Student: What is the target, and where does the binder sit on it?

Tutor: It is a DUF2853 domain-containing protein from a Verrucomicrobiales bacterium. A nanobody is modelled against a mostly helical site that mixes charged side chains with small hydrophobic patches. The structures and binding outcomes here are all computational predictions, and none has been measured.

Student: The target sequence is: MSRLDDLMEQYISDLTEMGEPVDKKFLFAVVKACGPAIYRKDSSLVASSDPEELGRVKNNFLIGKLGLKDTEKVDAGLAEVAQKYSKPNKHRVVFYYLLARKFKKRAALMR

The starting nanobody is: DVQLVESGGGLVQPGGSLRLSCAASESSFEFRVMAWYRQGPGEQRELVAVILPNGNTPYADSVKGRFTISRDNAKNMVYLLMSNLRPEDTAVYYCNRFMLDPWGQGTQVTVSS

The predicted pose of the binder on its target:
Amino acid sequence: MSRLDDLMEQYISDLTEMGEPVDKKFLFAVVKACGPAIYRKDSSLVASSDPEELGRVKNNFLIGKLGLKDTEKVDAGLAEVAQKYSKPNKHRVVFYYLLARKFKKRAALMR
Amino acid sequence: DVQLVESGGGLVQPGGSLRLSCAASESSFEFRVMAWYRQGPGEQRELVAVILPNGNTPYADSVKGRFTISRDNAKNMVYLLMSNLRPEDTAVYYCNRFMLDPWGQGTQVTVSS
Repeated sequence: MSRLDDLMEQYISDLTEMGEPVDKKFLFAVVKACGPAIYRKDSSLVASSDPEELGRVKNNFLIGKLGLKDTEKVDAGLAEVAQKYSKPNKHRVVFYYLLARKFKKRAALMR
Repeated sequence: DVQLVESGGGLVQPGGSLRLSCAASESSFEFRVMAWYRQGPGEQRELVAVILPNGNTPYADSVKGRFTISRDNAKNMVYLLMSNLRPEDTAVYYCNRFMLDPWGQGTQVTVSS
């Protein structure tokens, strides 16, 4: 079993525990968007208790990658996903997947 | 068109306390992420504390347990209560929406004996 296969199982497990749909094609698109950072301990997780991490998620992913505007809807959605995905070790892929689904930006990450 | 006005800075002895204020002209303020930053002499601006619309308040490790961010949505105000201040906390403090333009003028905090 590859390292990616192990990670995909963990991502799917987290989504299933939250009662979220598992769209495997889209999940893999998020994996590709995160790149090799998913294999590093310090960059594969999101610490929502770390304000610098929240800033990077908003500015680099939501605004930069997904093309969202800096609006109250973006801020509210970030807070909602951070609350919903309440595990102490939040996979970046899962966090980004939930955000992209919330803002209906599946197409922005698909080719 | 957002304006941010920081106030409440000053000179304080080590171990002292200050409460900073930020007036924001944001029309949907209660739904915004707001943050405090600081910039020491010759340093880059660093994120100190964040307050999310749901009330969660992440802090930088260097200030955890000493600083408290809060907000008053009725007045469009953000606050930073700083306790047990250290010389290393000396900086210009800014409030903002996660490092986006525009920035206010900031308020100087100086911790010195």

How do they meet?

Tutor: The binder's CDR1 faces an acidic stretch, where its R32 forms salt bridges with target D70 and D75. CDR2 and framework L47 gather around target P51, with CDR2 also reaching target L54 and A79. In CDR3, F98 lies on target L54, G55 and K58, while binder R97 pairs with target D70.

Student: What does R32S+N54D+P58T do to the binder?

Tutor: It is predicted to diminish binding, so the starting design remains the current lead. No reliable pose emerges. Serine probably cannot replace the salt bridges of binder R32, and N54D adds negative charge near an acidic surface, but the three mutations cannot be judged separately.

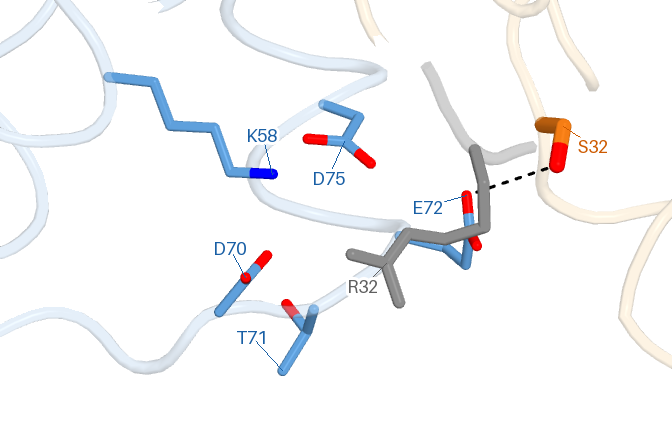
Binder R32S, with the old side chain gray, the new one orange, and target K58, D70, T71, E72 and D75 blue. In every panel, a dashed line is a polar contact in that particular model; the discussion ignores those that don't recur across predictions.

Student: And F31K+F98L+M99G?

Tutor: This design is expected to be a stronger binder and becomes the current lead. Binder K31 rests against target E72 as the phenylalanine did, now with a complementary charge, though no salt bridge appears. Binder L98 loses target L54 but keeps G55, K58 and the backbone hydrogen bond to N59. Position 99 only grazes target N59 before and after. The contacts do not reveal which mutation helps.

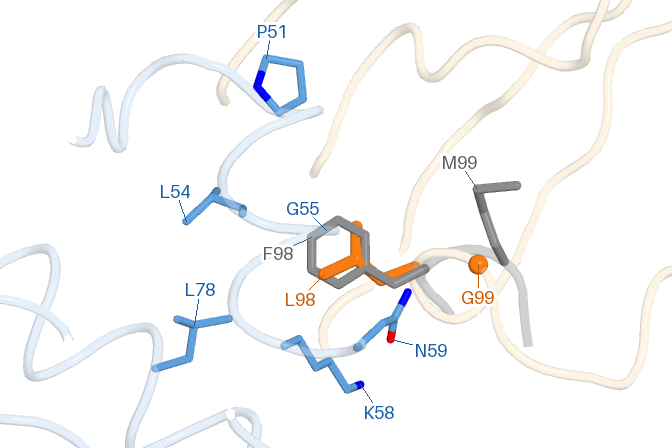
Binder F98L+M99G beside target P51, L54, G55, K58, N59 and L78.

Student: How does V33K+N54R+R97Y fare?

Tutor: It is predicted to destabilize the complex greatly and is dropped. Without a dependable pose, I can only infer why. R97Y removes the charge that paired with target D70, while V33K puts a long, charged side chain where a compact hydrophobic one sat against target D75. Binder N54 had hardly any contact to lose.

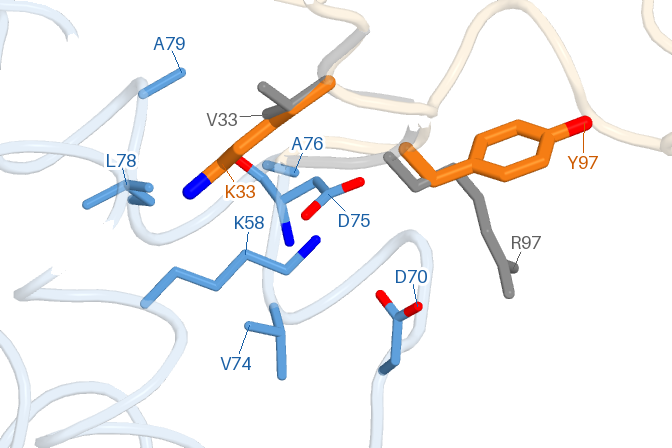
Binder V33K+R97Y laid onto the earlier design's pose, near target K58, D70, D75, L78 and A79.

Student: What about V33I alone?

Tutor: That is predicted to boost binding, and it is carried forward. Binder I33 keeps the packing and backbone hydrogen bond with target D75 and now reaches target L78. The extra methyl group plausibly fills a little hydrophobic space. Nearby, binder L52 settles against target A79, and binder P53 loses target D75.

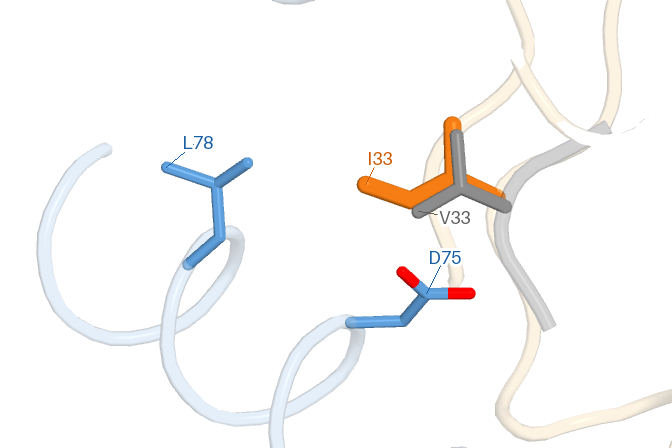
Binder V33I with target D75 and L78.

Student: What happens with P58T by itself?

Tutor: The design is expected to be a weaker binder, so the current lead keeps proline. Binder P58 touches target S49, P51 and L54, whereas threonine holds S49 and P51 but lets go of L54. Losing that hydrophobic contact with nothing in return may be the cost in this design.

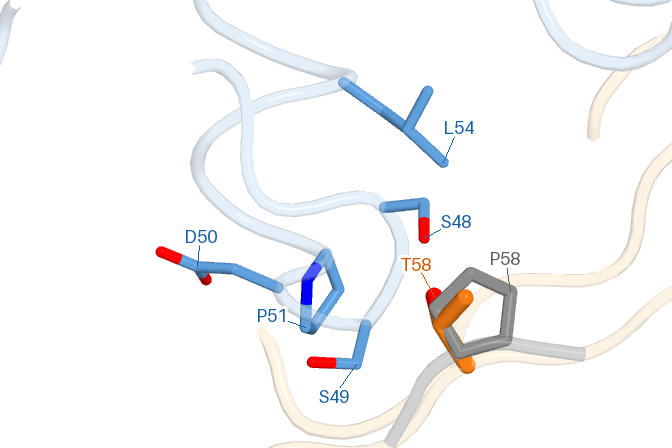
Binder P58T beside target S48, S49, D50, P51 and L54.

Student: And L52Q+Y59F+R97G?

Tutor: Together they are predicted to diminish binding sharply, and none is kept. The binder cannot be placed with confidence. L52Q makes a hydrophobic contact with target A79 polar, and R97G removes the salt bridge to target D70 and may loosen CDR3. Either could matter, while binder Y59 only skims the target.

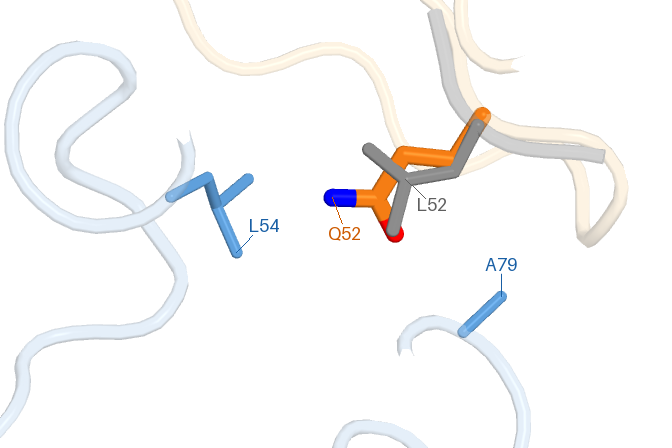
Binder L52Q laid onto the earlier design's pose, with target L54 and A79.

Student: What does L100S do?

Tutor: It is predicted to stabilize the complex and joins the current lead. Binder L100 lay against target N59, I63 and D70, while serine hydrogen-bonds to D70. A hydroxyl is likely a better neighbour for that carboxylate than a hydrocarbon is. Binder R97 loses its salt bridge to D70, so that pairing appears dispensable here.

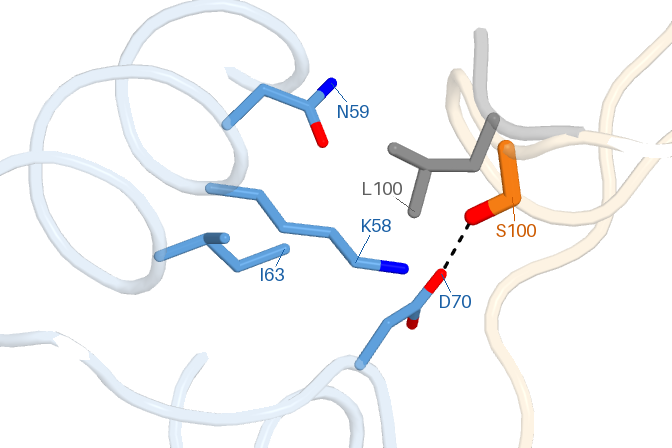
Binder L100S among target K58, N59, I63 and D70.

Student: How about S28R+L98R+S100A?

Tutor: This is expected to be a far weaker binder and is set aside. There is no trustworthy pose, but the old contacts suggest reasons. Binder L98 sat on target L54, G55 and K58, where arginine would bring bulk and a positive charge beside a lysine. S100A also removes the hydroxyl that bonded to target D70.

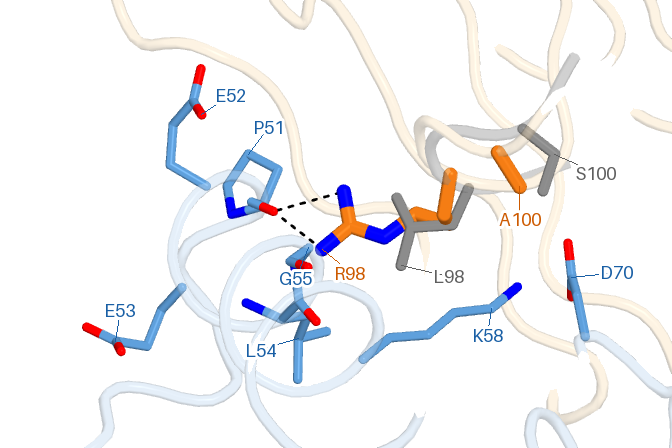
Binder L98R+S100A with target residues including L54, G55, K58 and D70.

Student: And S28F+R32Y+S100G?

Tutor: Predicted binding is about unchanged, so the current lead stands. Binder F28 still touches target E72. Binder Y32 gives up the salt bridges to target D70 and D75, but lies along T71, E72 and D75, hydrogen-bonds to the E72 backbone, and no longer puts a like charge near target K58. Binder G100 makes no lasting contact, while binder R97 regains target D70. The gains and losses may cancel.

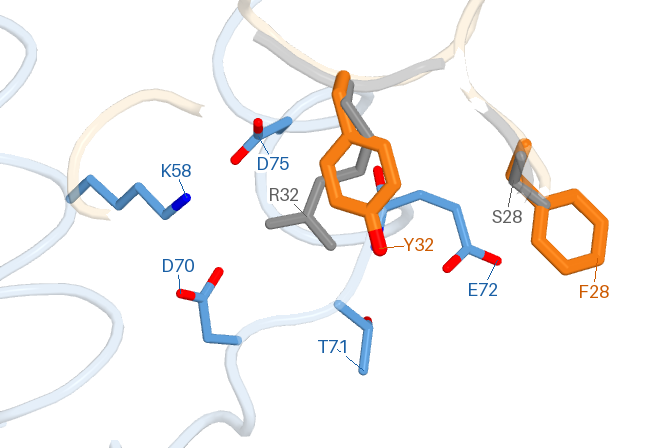
Binder R32Y+S28F near target K58, D70, T71, E72 and D75.

Student: What comes of L52F?

Tutor: It is predicted to destabilize the complex, and leucine stays. The binder's new ring keeps target A79 and adds target L54, so the contacts alone do not explain the result. Perhaps a rigid aromatic group fits this spot less comfortably.

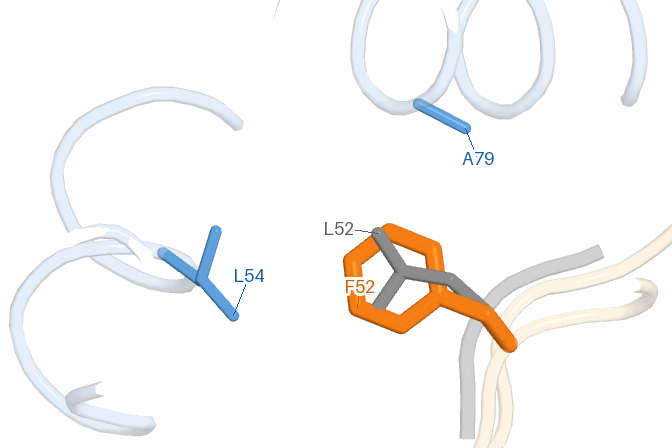
Binder L52F with target L54 and A79.

Student: And Y59F on its own?

Tutor: No real change in binding is predicted, and it is not adopted. Either ring on the binder only brushes target S49 and P51, so the tyrosine hydroxyl seems to contribute little. That points toward L52Q or R97G as the trouble in the earlier combination.

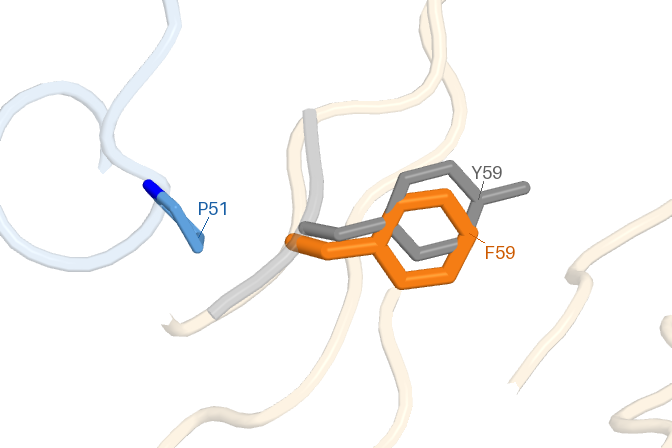
Binder Y59F beside target P51.

Student: What about I33L+P58I+L98V?

Tutor: The complex is expected to be about as stable as before, leaving the current lead in place. Binder L33 keeps target D75 but loses L78. Binder V98 trades its packing for a backbone hydrogen bond to target K58. Meanwhile binder I58 spreads beyond target S49 and P51 onto D50 and L54, which may offset the packing lost elsewhere.

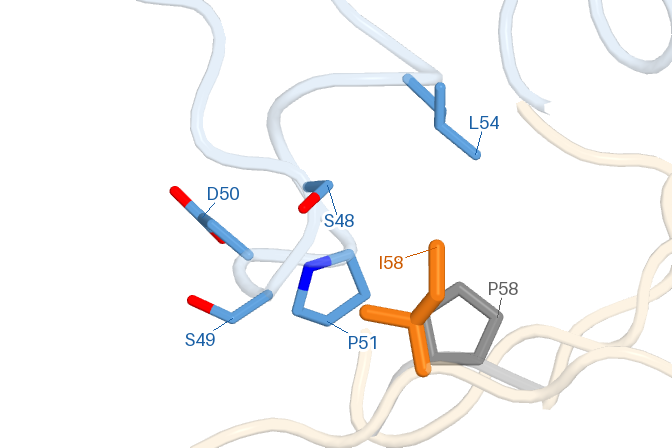
Binder P58I with target S48, S49, D50, P51 and L54.

Student: How does S28N do?

Tutor: It leaves predicted binding essentially level and is not kept. The binder's asparagine leans on target E72 just as serine does, adding no new interaction.

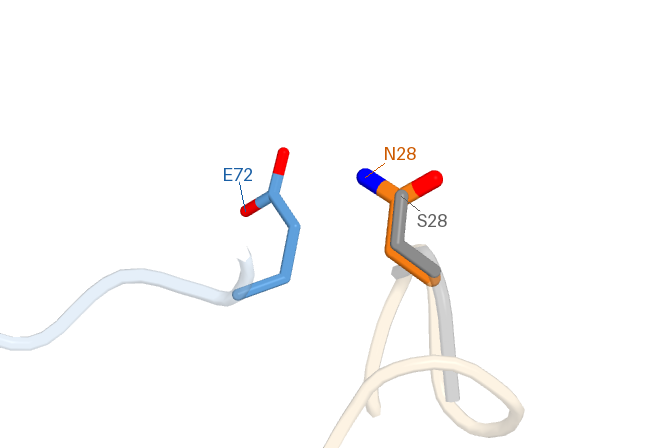
Binder S28N next to target E72.

Student: And S28R?

Tutor: This too is expected to bind about equally well, so serine remains. Binder R28 adds a salt bridge with target E72, but such a pair may earn little if water competes for both charges. The result also suggests that S28R alone did not sink the design containing L98R+S100A.

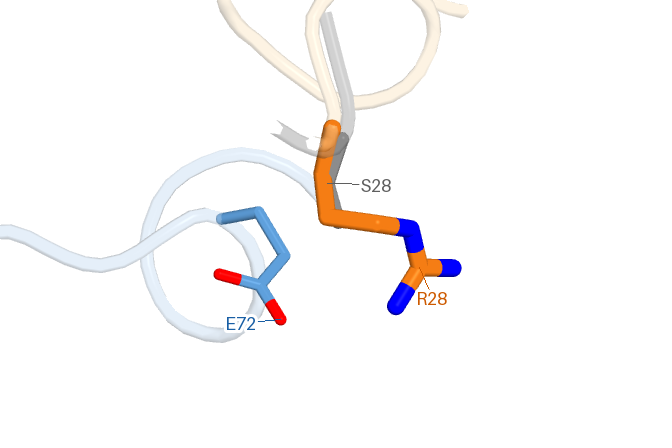
Binder S28R next to target E72.

Student: What does P58T do in the current lead?

Tutor: Here it is predicted to boost binding, and it is carried forward. Binder T58 keeps target P51 and loses S49. Elsewhere, binder I33 gains target A79, and binder L98 and G99 gain backbone hydrogen bonds to target K58 and N59 respectively, although binder R32 and L98 shed some packing.

The only sequence difference from the earlier lone P58T design is L100S. In this background, proline already lacks its contact with target L54, so replacing it may cost less and let the binder settle differently.

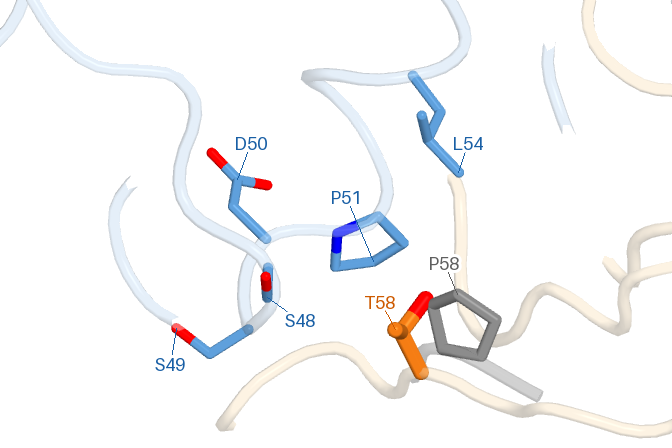
Binder P58T with target S48, S49, D50, P51 and L54.

Student: And I33L+N54I+L98I?

Tutor: That design is expected to be a much weaker binder and is discarded. Binder L33 keeps target D75 and L78 but loses A79. Binder I54 touches target Q83 but cannot make the asparagine's hydrogen bond to it, while binder I98 preserves the leucine's contacts. The lost bond and packing are plausible causes, though neither is isolated.

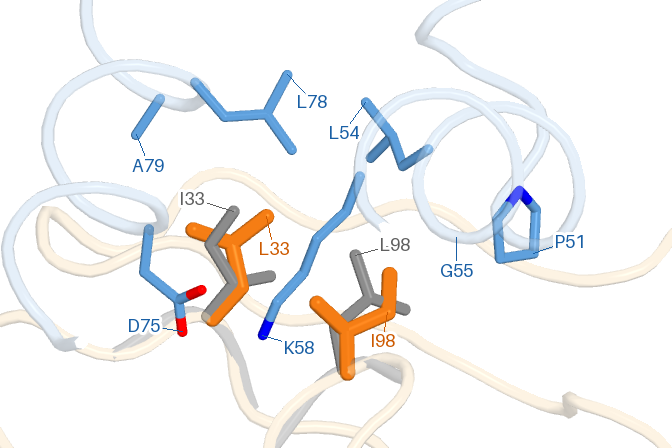
Binder I33L+L98I with target residues including L54, G55, K58, D75, L78 and A79.

Student: Which design is best overall?

Tutor: The one carrying F31K+V33I+P58T+F98L+M99G+L100S. Its interface is modelled with confidence, and it is expected to be a far stronger binder than the starting nanobody.

Its sequence is: DVQLVESGGGLVQPGGSLRLSCAASESSFEKRIMAWYRQGPGEQRELVAVILPNGNTTYADSVKGRFTISRDNAKNMVYLLMSNLRPEDTAVYYCNRLGSDPWGQGTQVTVSS

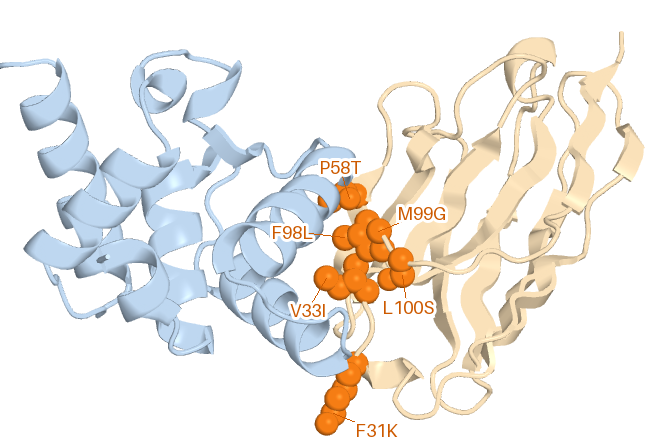
The whole final complex, with the target pale blue, the binder pale orange, and side chains that differ from the start as orange spheres.

Student: So what does this target want from a binder?

Tutor: The predictions favor medium-sized aliphatic side chains on the target's helices: binder I33 against target D75, L78 and A79, binder L52 on target A79, and binder L98 on target L54 and G55. Binder L47, V50 and T58 cover target P51, with threonine favored over proline only in the design carrying S100.

Around these, they favor polar partners, most clearly a small hydroxyl at binder position 100 for target D70. The best design also has binder R32 pairing with target D70 and D75, binder K31 beside target E72, and binder N54 bonding to target Q83, though none of those is tested alone.

They disfavor phenylalanine at binder position 52. With less certainty, because the mutations come in groups, they also disfavor long positive side chains at 33 or 98 and replacing N54 or R97. Changes at binder positions 28 and 59 offer little, and an added contact does not by itself mean stronger predicted binding.